Biochemist: How can a nanobody cover a site where greasy side chains lie among charged groups that are costly to strip of water? The target is a YopX protein domain-containing protein from Kurthia, possibly just one domain of it.

Target sequence: MFKIEFIEEGISIRKIILKNLKTCTEEICFDHTMLLSFRNFRFMEIGETYCCKLFLSGKVTADGETYRFNRYVSIGTQHFCEIVNFKGDIYYIEDFHMKNHCKFIRFHVERKDLIQVGEIIHPILSE

Starting nanobody: QVQLQESGGGLVQPGGSLRLSCAASGSISDVYPVGWYRQAPGKQREPVAISFTINLILYAEPVKGRFTISRDNAQNKVYLQMNSLKPEDTAVYYCWLLLPDGLDFSWGQGTQVTVSS

Structure prediction before any mutation:
């Protein structure tokens, strides 16, 4: 569960600050759902709480942060690896990053993006 | 800040094709979103295509199946291949790039696409 602390509106992209209510981690992430899309995250309001899934863009590197592999998961029509840091923060990466049966991954995060809010899945994952 | 320059627009008959190019003045990365918007006379700008990653691409419903976004990070270029063009596609087309630190885009001048018999 995440509380929406801040929304900064751009022309086509929103910057969202979330607080993970279980781990108290503050997250800076982006909402790429189009203003003209019927399935978007514009219903989010500051101060409200939602179940959110965060996608990590980045690279596997030896000096990256350590994450534990939890499970493979499908979100919409796409497949991801669910990974967890030591604080218990849960994230999603593209499944090609994981080598077979590894328990851990070192990952350098460049950007975090919202891919699901409540029951609404990012449109790019539904095609 | 990265500067963007669109090119490749023009006049084309319905059913024709055009390839738009967008040259970036700085490095682009395969982890940063790039995209295209268009604006027709008297209408608001609307998204056309977004490359969220090189593997995750979203198209606006009116162009799905007809338009293809691609990028060449080595040449710092973004492309929009437009096939089966319709009069409704007449607009100025703009490219954009999400900057590493957040929301700001570099806006170019756009390139005019006119689809008319």
């Amino acid at each position: 569960m995440f509380k929406i602390e801040f929304i900064e509106e751009g022309i086509s992209i929103r910057k969202i600050i979330l607080k993970n209510l279980k781990t108290c981690t503050e997250e800076i992430c982006f909402d790429h759902t189009m203003l003209l899309s019927f399935r978007n995250f514009r219903f989010m309001e500051i101060g409200e709480t939602y179940c959110c899934k965060l996608f990590l863009s980045g690279k596997v590197t030896a000096d990256g942060e350590t994450y534990r592999f939890n499970r493979y998961v499908s979100i919409g029509t796409q497949h991801f690896c669910e990974i967890v840091n030591f604080k218990g923060d849960i994230y999603y990466i593209e499944d090609f990053h994981m080598k077979n049966h590894c328990k851990f991954i070192r990952f350098h995060v460049e950007r975090k993006d919202l891919i699901q809010v409540g029951e609404i899945i990012h449109p790019i994952l539904s095609e | 800040q990265v500067q963007l320059q669109e090119s490749g627009g023009g006049l084309v008959q319905p059913g024709g094709s055009l390839r738009l190019s967008c040259a970036a003045s700085g490095s682009i990365s395969d982890v940063y979103p790039v995209g295209w918007y268009r604006q027709a006379p008297g209408k608001q700008r609307e998204p056309v295509a977004i490359s969220f990653t090189i593997n995750l691409i979203l198209y606006a419903e009116p162009v799905k199946g007809r338009f293809t976004i691609s990028r060449d990070n080595a040449q710092n270029k973004v492309y929009l291949q437009m096939n089966s063009l319709k009069p409704e596609d007449t607009a100025v087309y703009y490219c954009w790039l999400l900057l590493p630190d957040g929301l700001d885009f570099s806006w170019g001048q756009g390139t005019q696409v006119t689809v008319s018999s």

Structural biologist: Every structure and binding outcome here is a computer prediction, with nothing measured. Numbering runs sequentially along each chain, without an antibody scheme. Each trial makes replacements in the reference, the best design so far, and is compared with it.

Biochemist: Predict the consequence of I50N, in CDR2, for target engagement.

Structural biologist: Probably no change, so the reference stays. Isoleucine has no steady partner, whereas asparagine meets target L36. Elsewhere, binder F105 gains target L35, but other contacts go, including the hydrogen bond from binder Y37 to target S12.

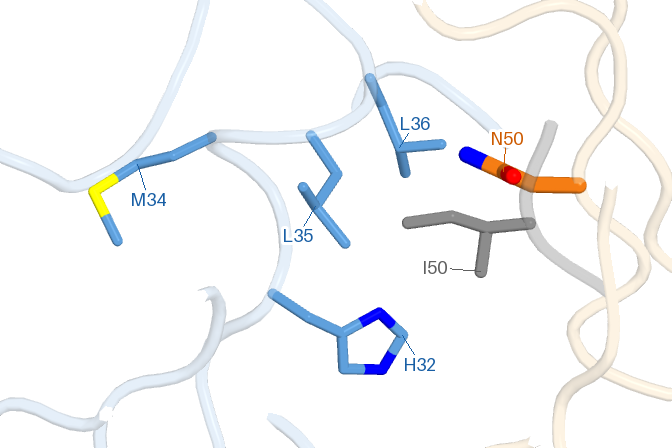
I50N near target L35 and L36, with the old side chain gray, the new one orange and target residues blue. Dashes in these pictures mark polar contacts in a single prediction; some don't hold up in repeat predictions, and the text doesn't count them.

Biochemist: What does L56I, also in CDR2, do to affinity?

Structural biologist: It raises predicted affinity and becomes the reference. Leucine touches target Q78 and I124; isoleucine keeps both and adds F80, E94 and L125. Branching nearer the backbone may fit this partly hydrophobic patch better.

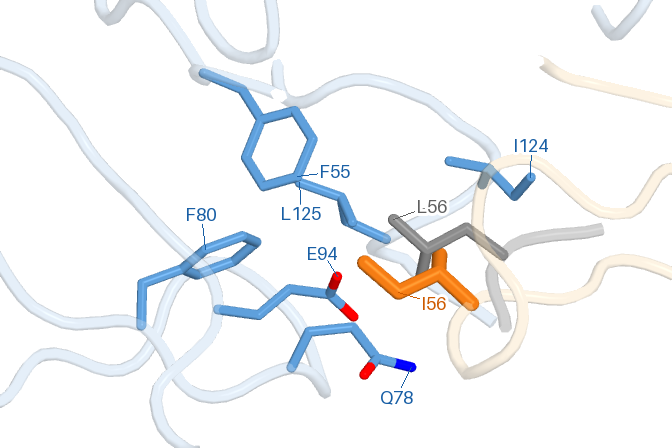
L56I among target Q78, F80, E94, I124 and L125.

Biochemist: With Y32R and P33H in CDR1 and L103M in CDR3, does it bind less or more avidly?

Structural biologist: Less avidly, by prediction. The arginine forms a salt bridge with target E110 and the methionine extends to target E8 and F30, while the histidine only grazes the surface. However, binder V31 loses target S57, G58 and E110, which may outweigh the gains.

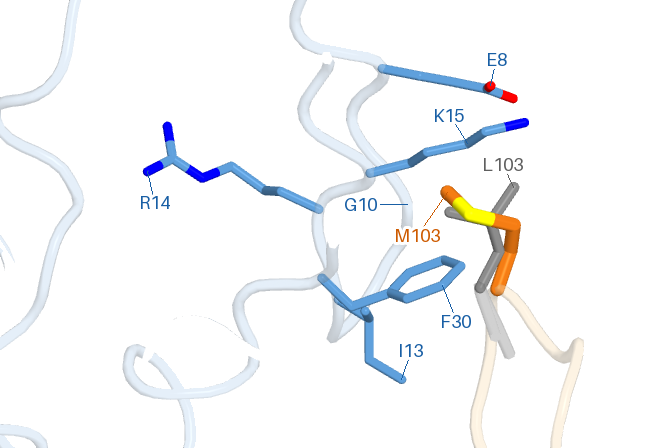
L103M beside target E8, K15 and F30.

Biochemist: Judge I56M: does binding drop?

Structural biologist: No, predicted binding holds steady, and isoleucine stays. Methionine trades target Q78 and L125 for F55 while keeping F80, E94 and I124, apparently an even exchange.

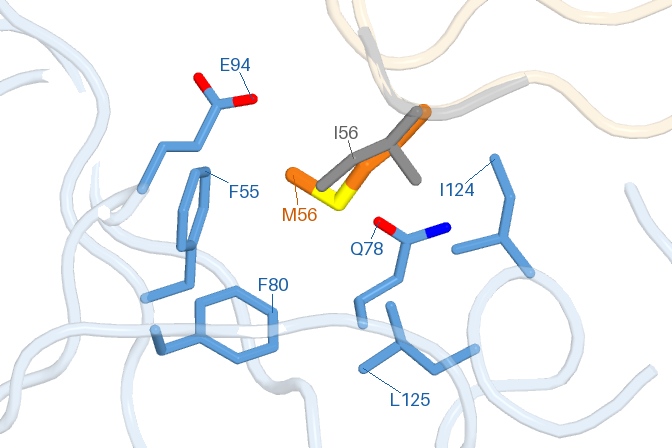
I56M among target F55, F80, E94 and I124.

Biochemist: Up, down or flat: binding after S29K, I56D and G102K, one in each loop?

Structural biologist: Down in the prediction, with no reliable placement of the binder from which to read contacts. Aspartate would bring negative charge beside target E94 and its hydrophobic neighbours, a plausible penalty, though either lysine could contribute.

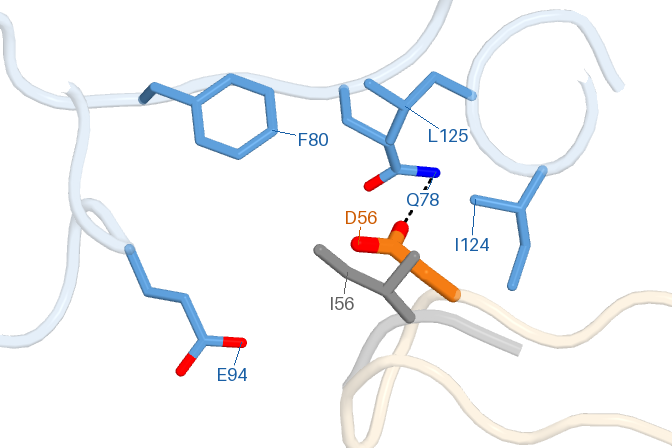
I56D with target F80, E94 and I124.

Biochemist: Predict what S29N, L58R and L103H do to engagement.

Structural biologist: Probably nothing overall. In CDR2, the arginine gives up leucine's contact with target L36 but hydrogen-bonds to target T77 and the I124 backbone. The asparagine has no steady partner, the histidine only brushes target K15, and binder V31 loses contacts, so gains and losses may cancel.

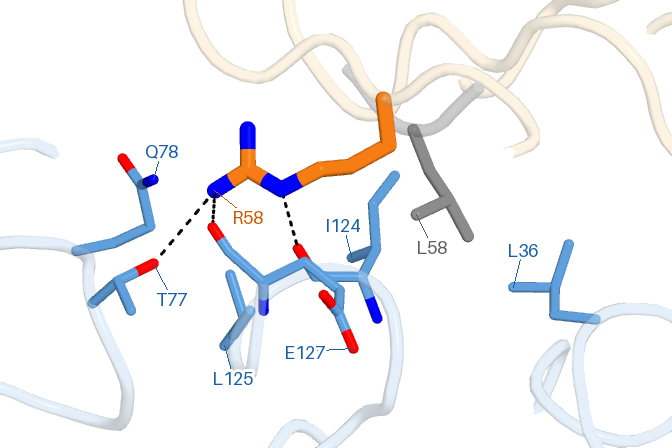
L58R near target L36, T77, I124 and E127.

Biochemist: What do Y32N and L98F together do to affinity?

Structural biologist: They leave predicted affinity about where it is, so neither is kept. Where tyrosine skims target R111, the asparagine residue makes a backbone hydrogen bond. The CDR3 phenylalanine keeps target I13 and adds F30 and R111. Against that, binder D30 approaches the like-charged target E110, and binder V31 again loses contacts.

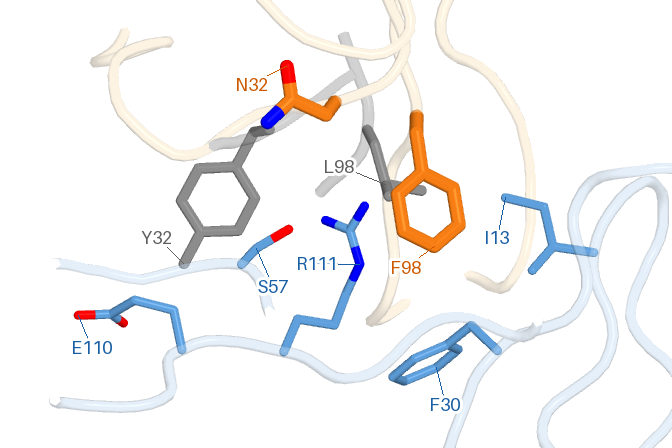
L98F and Y32N with target I13, F30, E110 and R111.

Biochemist: Does the L58K variant bind less or more avidly than the reference?

Structural biologist: More avidly, as modelled, and it is carried forward. Leucine lies against target L36, I124 and E127. Lysine keeps target I124 and hydrogen-bonds to the backbone of target P123 and S126. Its hydrocarbon stem presumably preserves some packing while its amine reaches carbonyl oxygens.

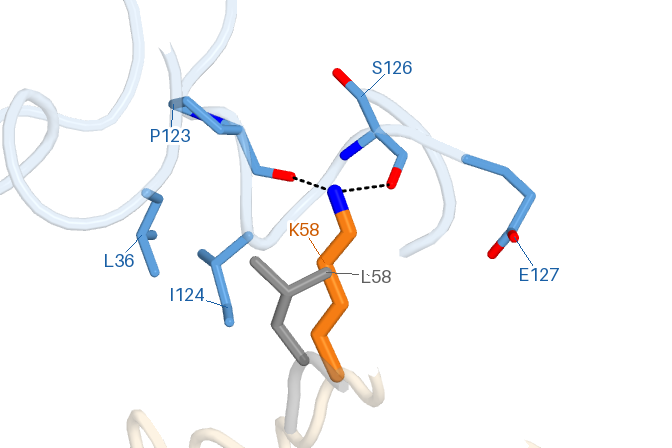
L58K beside target P123, I124 and S126.

Biochemist: Judge L98Q with L103T, both in CDR3: does binding drop?

Structural biologist: No, predicted binding climbs, and both join the reference. Glutamine retains leucine's contacts with target I13 and R111, while threonine lets go of target K15. Binder P33, Y37 and F52 gain target H32, L35 and I115 respectively. The benefit may be indirect, and neither replacement can take sole credit.

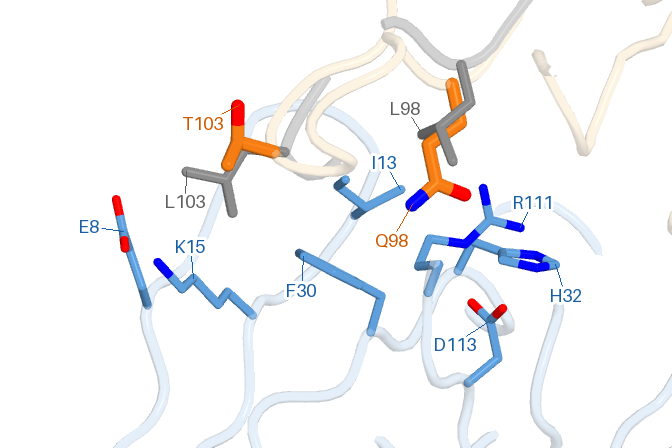
L98Q and L103T near target I13, K15 and R111.

Biochemist: Up, down or flat: binding after Y32N alone?

Structural biologist: Up, by prediction, making this the reference. Tyrosine only brushes target R111, and asparagine has no steady contact, but neighbouring binder P33 now rests on target R111. A smaller side chain may let CDR1 settle.

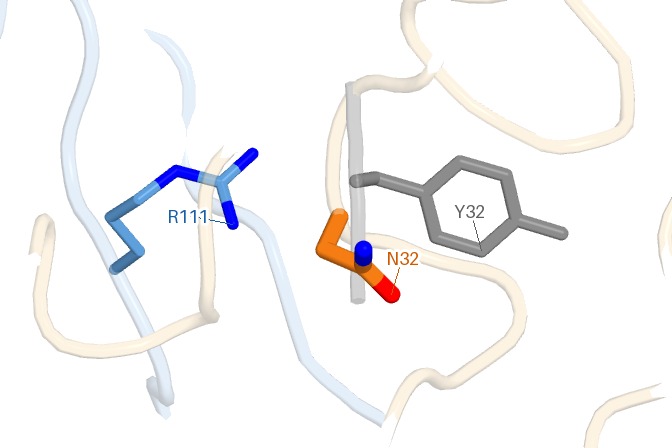
Y32N near target R111.

Biochemist: Predict the consequence of D101N, in CDR3.

Structural biologist: Probably weaker engagement. Both side chains merely graze target F30, so direct contacts do not explain it. Binder P33 and W96 both lose target H32, suggesting that the aspartate helps position the loops.

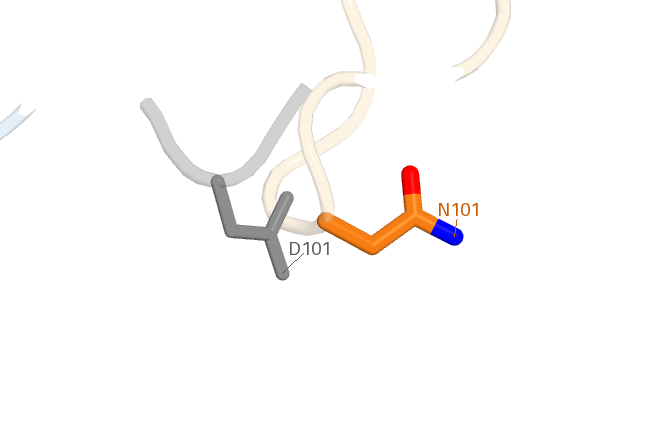
D101N, with no target residue close enough to draw.

Biochemist: What does N32R do to affinity?

Structural biologist: It reduces predicted affinity. Arginine gains only a glancing contact with target R111, another positive side chain, while binder Y37, F52 and W96 lose target L35, I115 and H32 respectively. Bulk or charge may unsettle the fit.

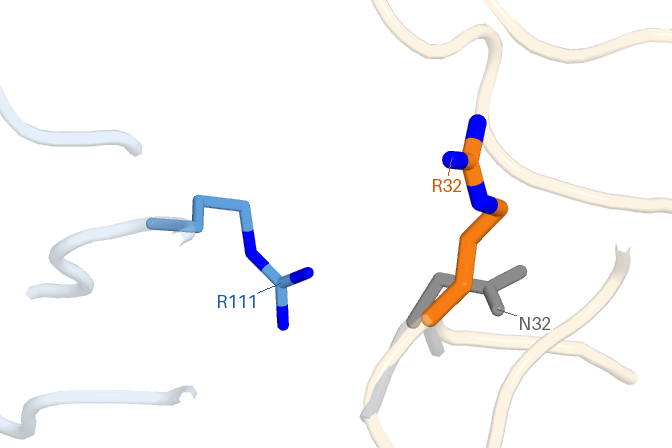
N32R near target R111.

Biochemist: With F52D in CDR2, plus P100Q and D101G in CDR3, does it bind less or more avidly?

Structural biologist: Far less avidly in the prediction, which finds no trustworthy bound arrangement. Phenylalanine covers target H32, F55, D113, I115 and I124. Aspartate would remove that hydrophobic cover and could repel target D113, although the CDR3 replacements may also loosen their loop.

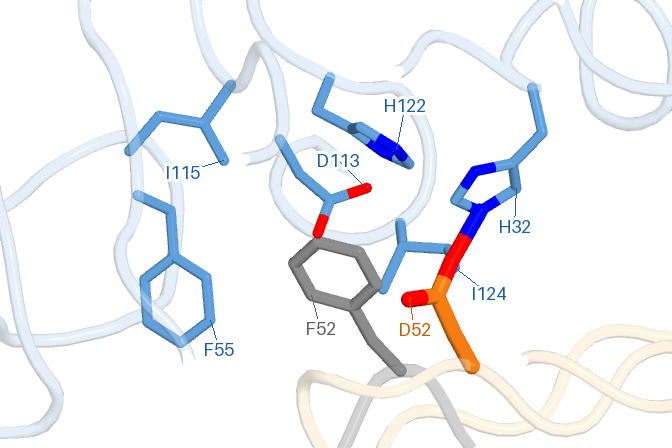
F52D among target H32, F55, D113, I115 and I124.

Biochemist: Judge F52L with F105L: does binding drop?

Structural biologist: Yes, computed binding drops. Binder L52 keeps target F55 and I124 but loses H32, D113 and I115. In CDR3, binder L105 lacks the phenylalanine's contact with target S12. Either loss of surface could matter.

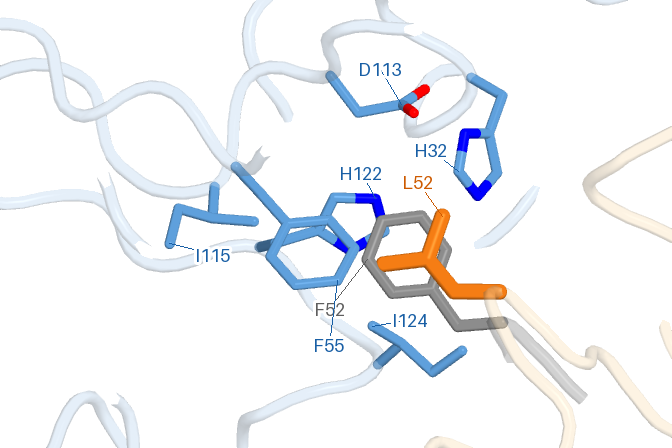
F52L among target H32, F55, I115 and I124.

Biochemist: Up, down or flat: binding after K58Y?

Structural biologist: Down, as modelled. Tyrosine still leans on target I124, but the hydrogen bonds to the target backbone at P123 and S126 disappear. That supports the idea that lysine's advantage lies in its tip.

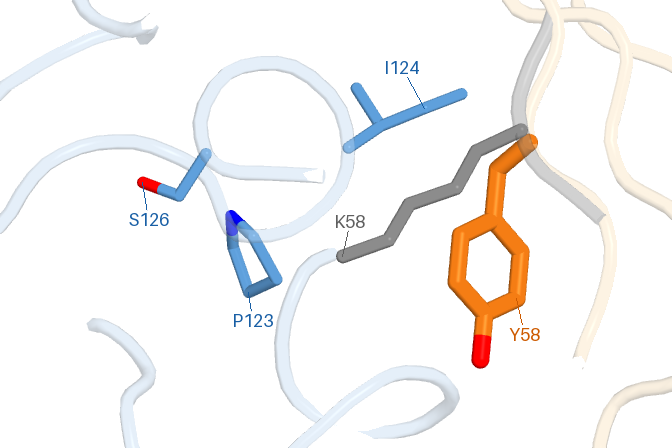
K58Y beside target P123, I124 and S126.

Biochemist: Predict the consequence of I50N, F52L and L99Q together.

Structural biologist: Probably stronger engagement, and all three are kept. The asparagine retains target L36 and I124, the leucine again reaches only target F55 and I124, and the CDR3 glutamine skims target R111 like its predecessor. The gains lie elsewhere: binder Y37 meets target L36, binder W96 meets target I13, and binder D104 hydrogen-bonds to that residue's backbone. The combination may reseat the binder, but no replacement is isolated in this background.

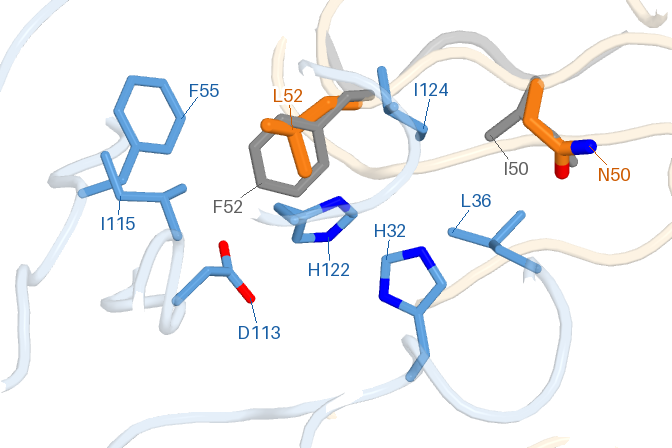
F52L and I50N with target L36, F55 and I124.

Biochemist: What do V31P, L52N and D101I do to affinity?

Structural biologist: They reduce predicted affinity sharply, and the binder sits differently. Proline loses valine's contact with target S57 and its backbone hydrogen bond to target R111. Asparagine keeps target I124 but loses F55, and isoleucine finds no steady partner. A constrained CDR1, a polar group on a greasy patch and the missing aspartate could all contribute.

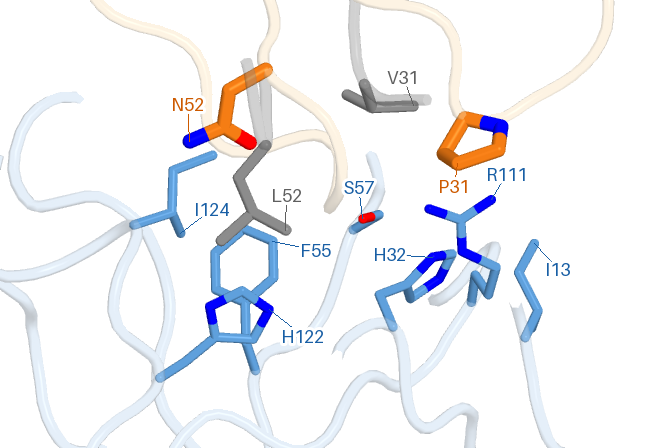
L52N and V31P with target F55, S57, R111 and I124.

Biochemist: Which design is best overall?

Structural biologist: The one carrying Y32N, I50N, F52L, L56I, L58K, L98Q, L99Q and L103T. It is predicted to bind far better than the start, with a confidently modelled interface.

Final sequence: QVQLQESGGGLVQPGGSLRLSCAASGSISDVNPVGWYRQAPGKQREPVANSLTINIIKYAEPVKGRFTISRDNAQNKVYLQMNSLKPEDTAVYYCWLQQPDGTDFSWGQGTQVTVSS

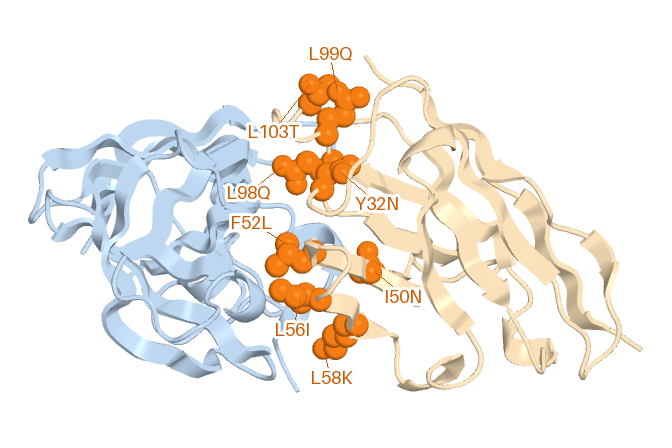
The final complex, with the target pale blue, the binder pale orange and side chains that differ from the start as orange spheres.

Biochemist: What does this target want from a binder?

Structural biologist: The predictions favor a hydrophobic CDR2 centre with hydrogen bonds around it. Binder position 52 suits phenylalanine or, in the right combination, leucine against target F55 and I124. Position 56 suits isoleucine or methionine against target F80, and position 58 suits lysine, reaching the target backbone at P123 and S126. Binder T53 and N55 hydrogen-bond to target E94.

Elsewhere, binder V31 meets target S57 and R111, framework Y37 covers target L35 and L36, and binder W96 and D104 engage target S12 and I13, though no trial isolates their contributions. The predictions also favor asparagine at binder position 32, aspartate at 101, and glutamine at 98 paired with threonine at 103.

They disfavor arginine at binder position 32 and tyrosine at 58. On the less certain evidence of combined replacements, they also disfavor aspartate at 52 or 56, asparagine at 52 and proline at 31.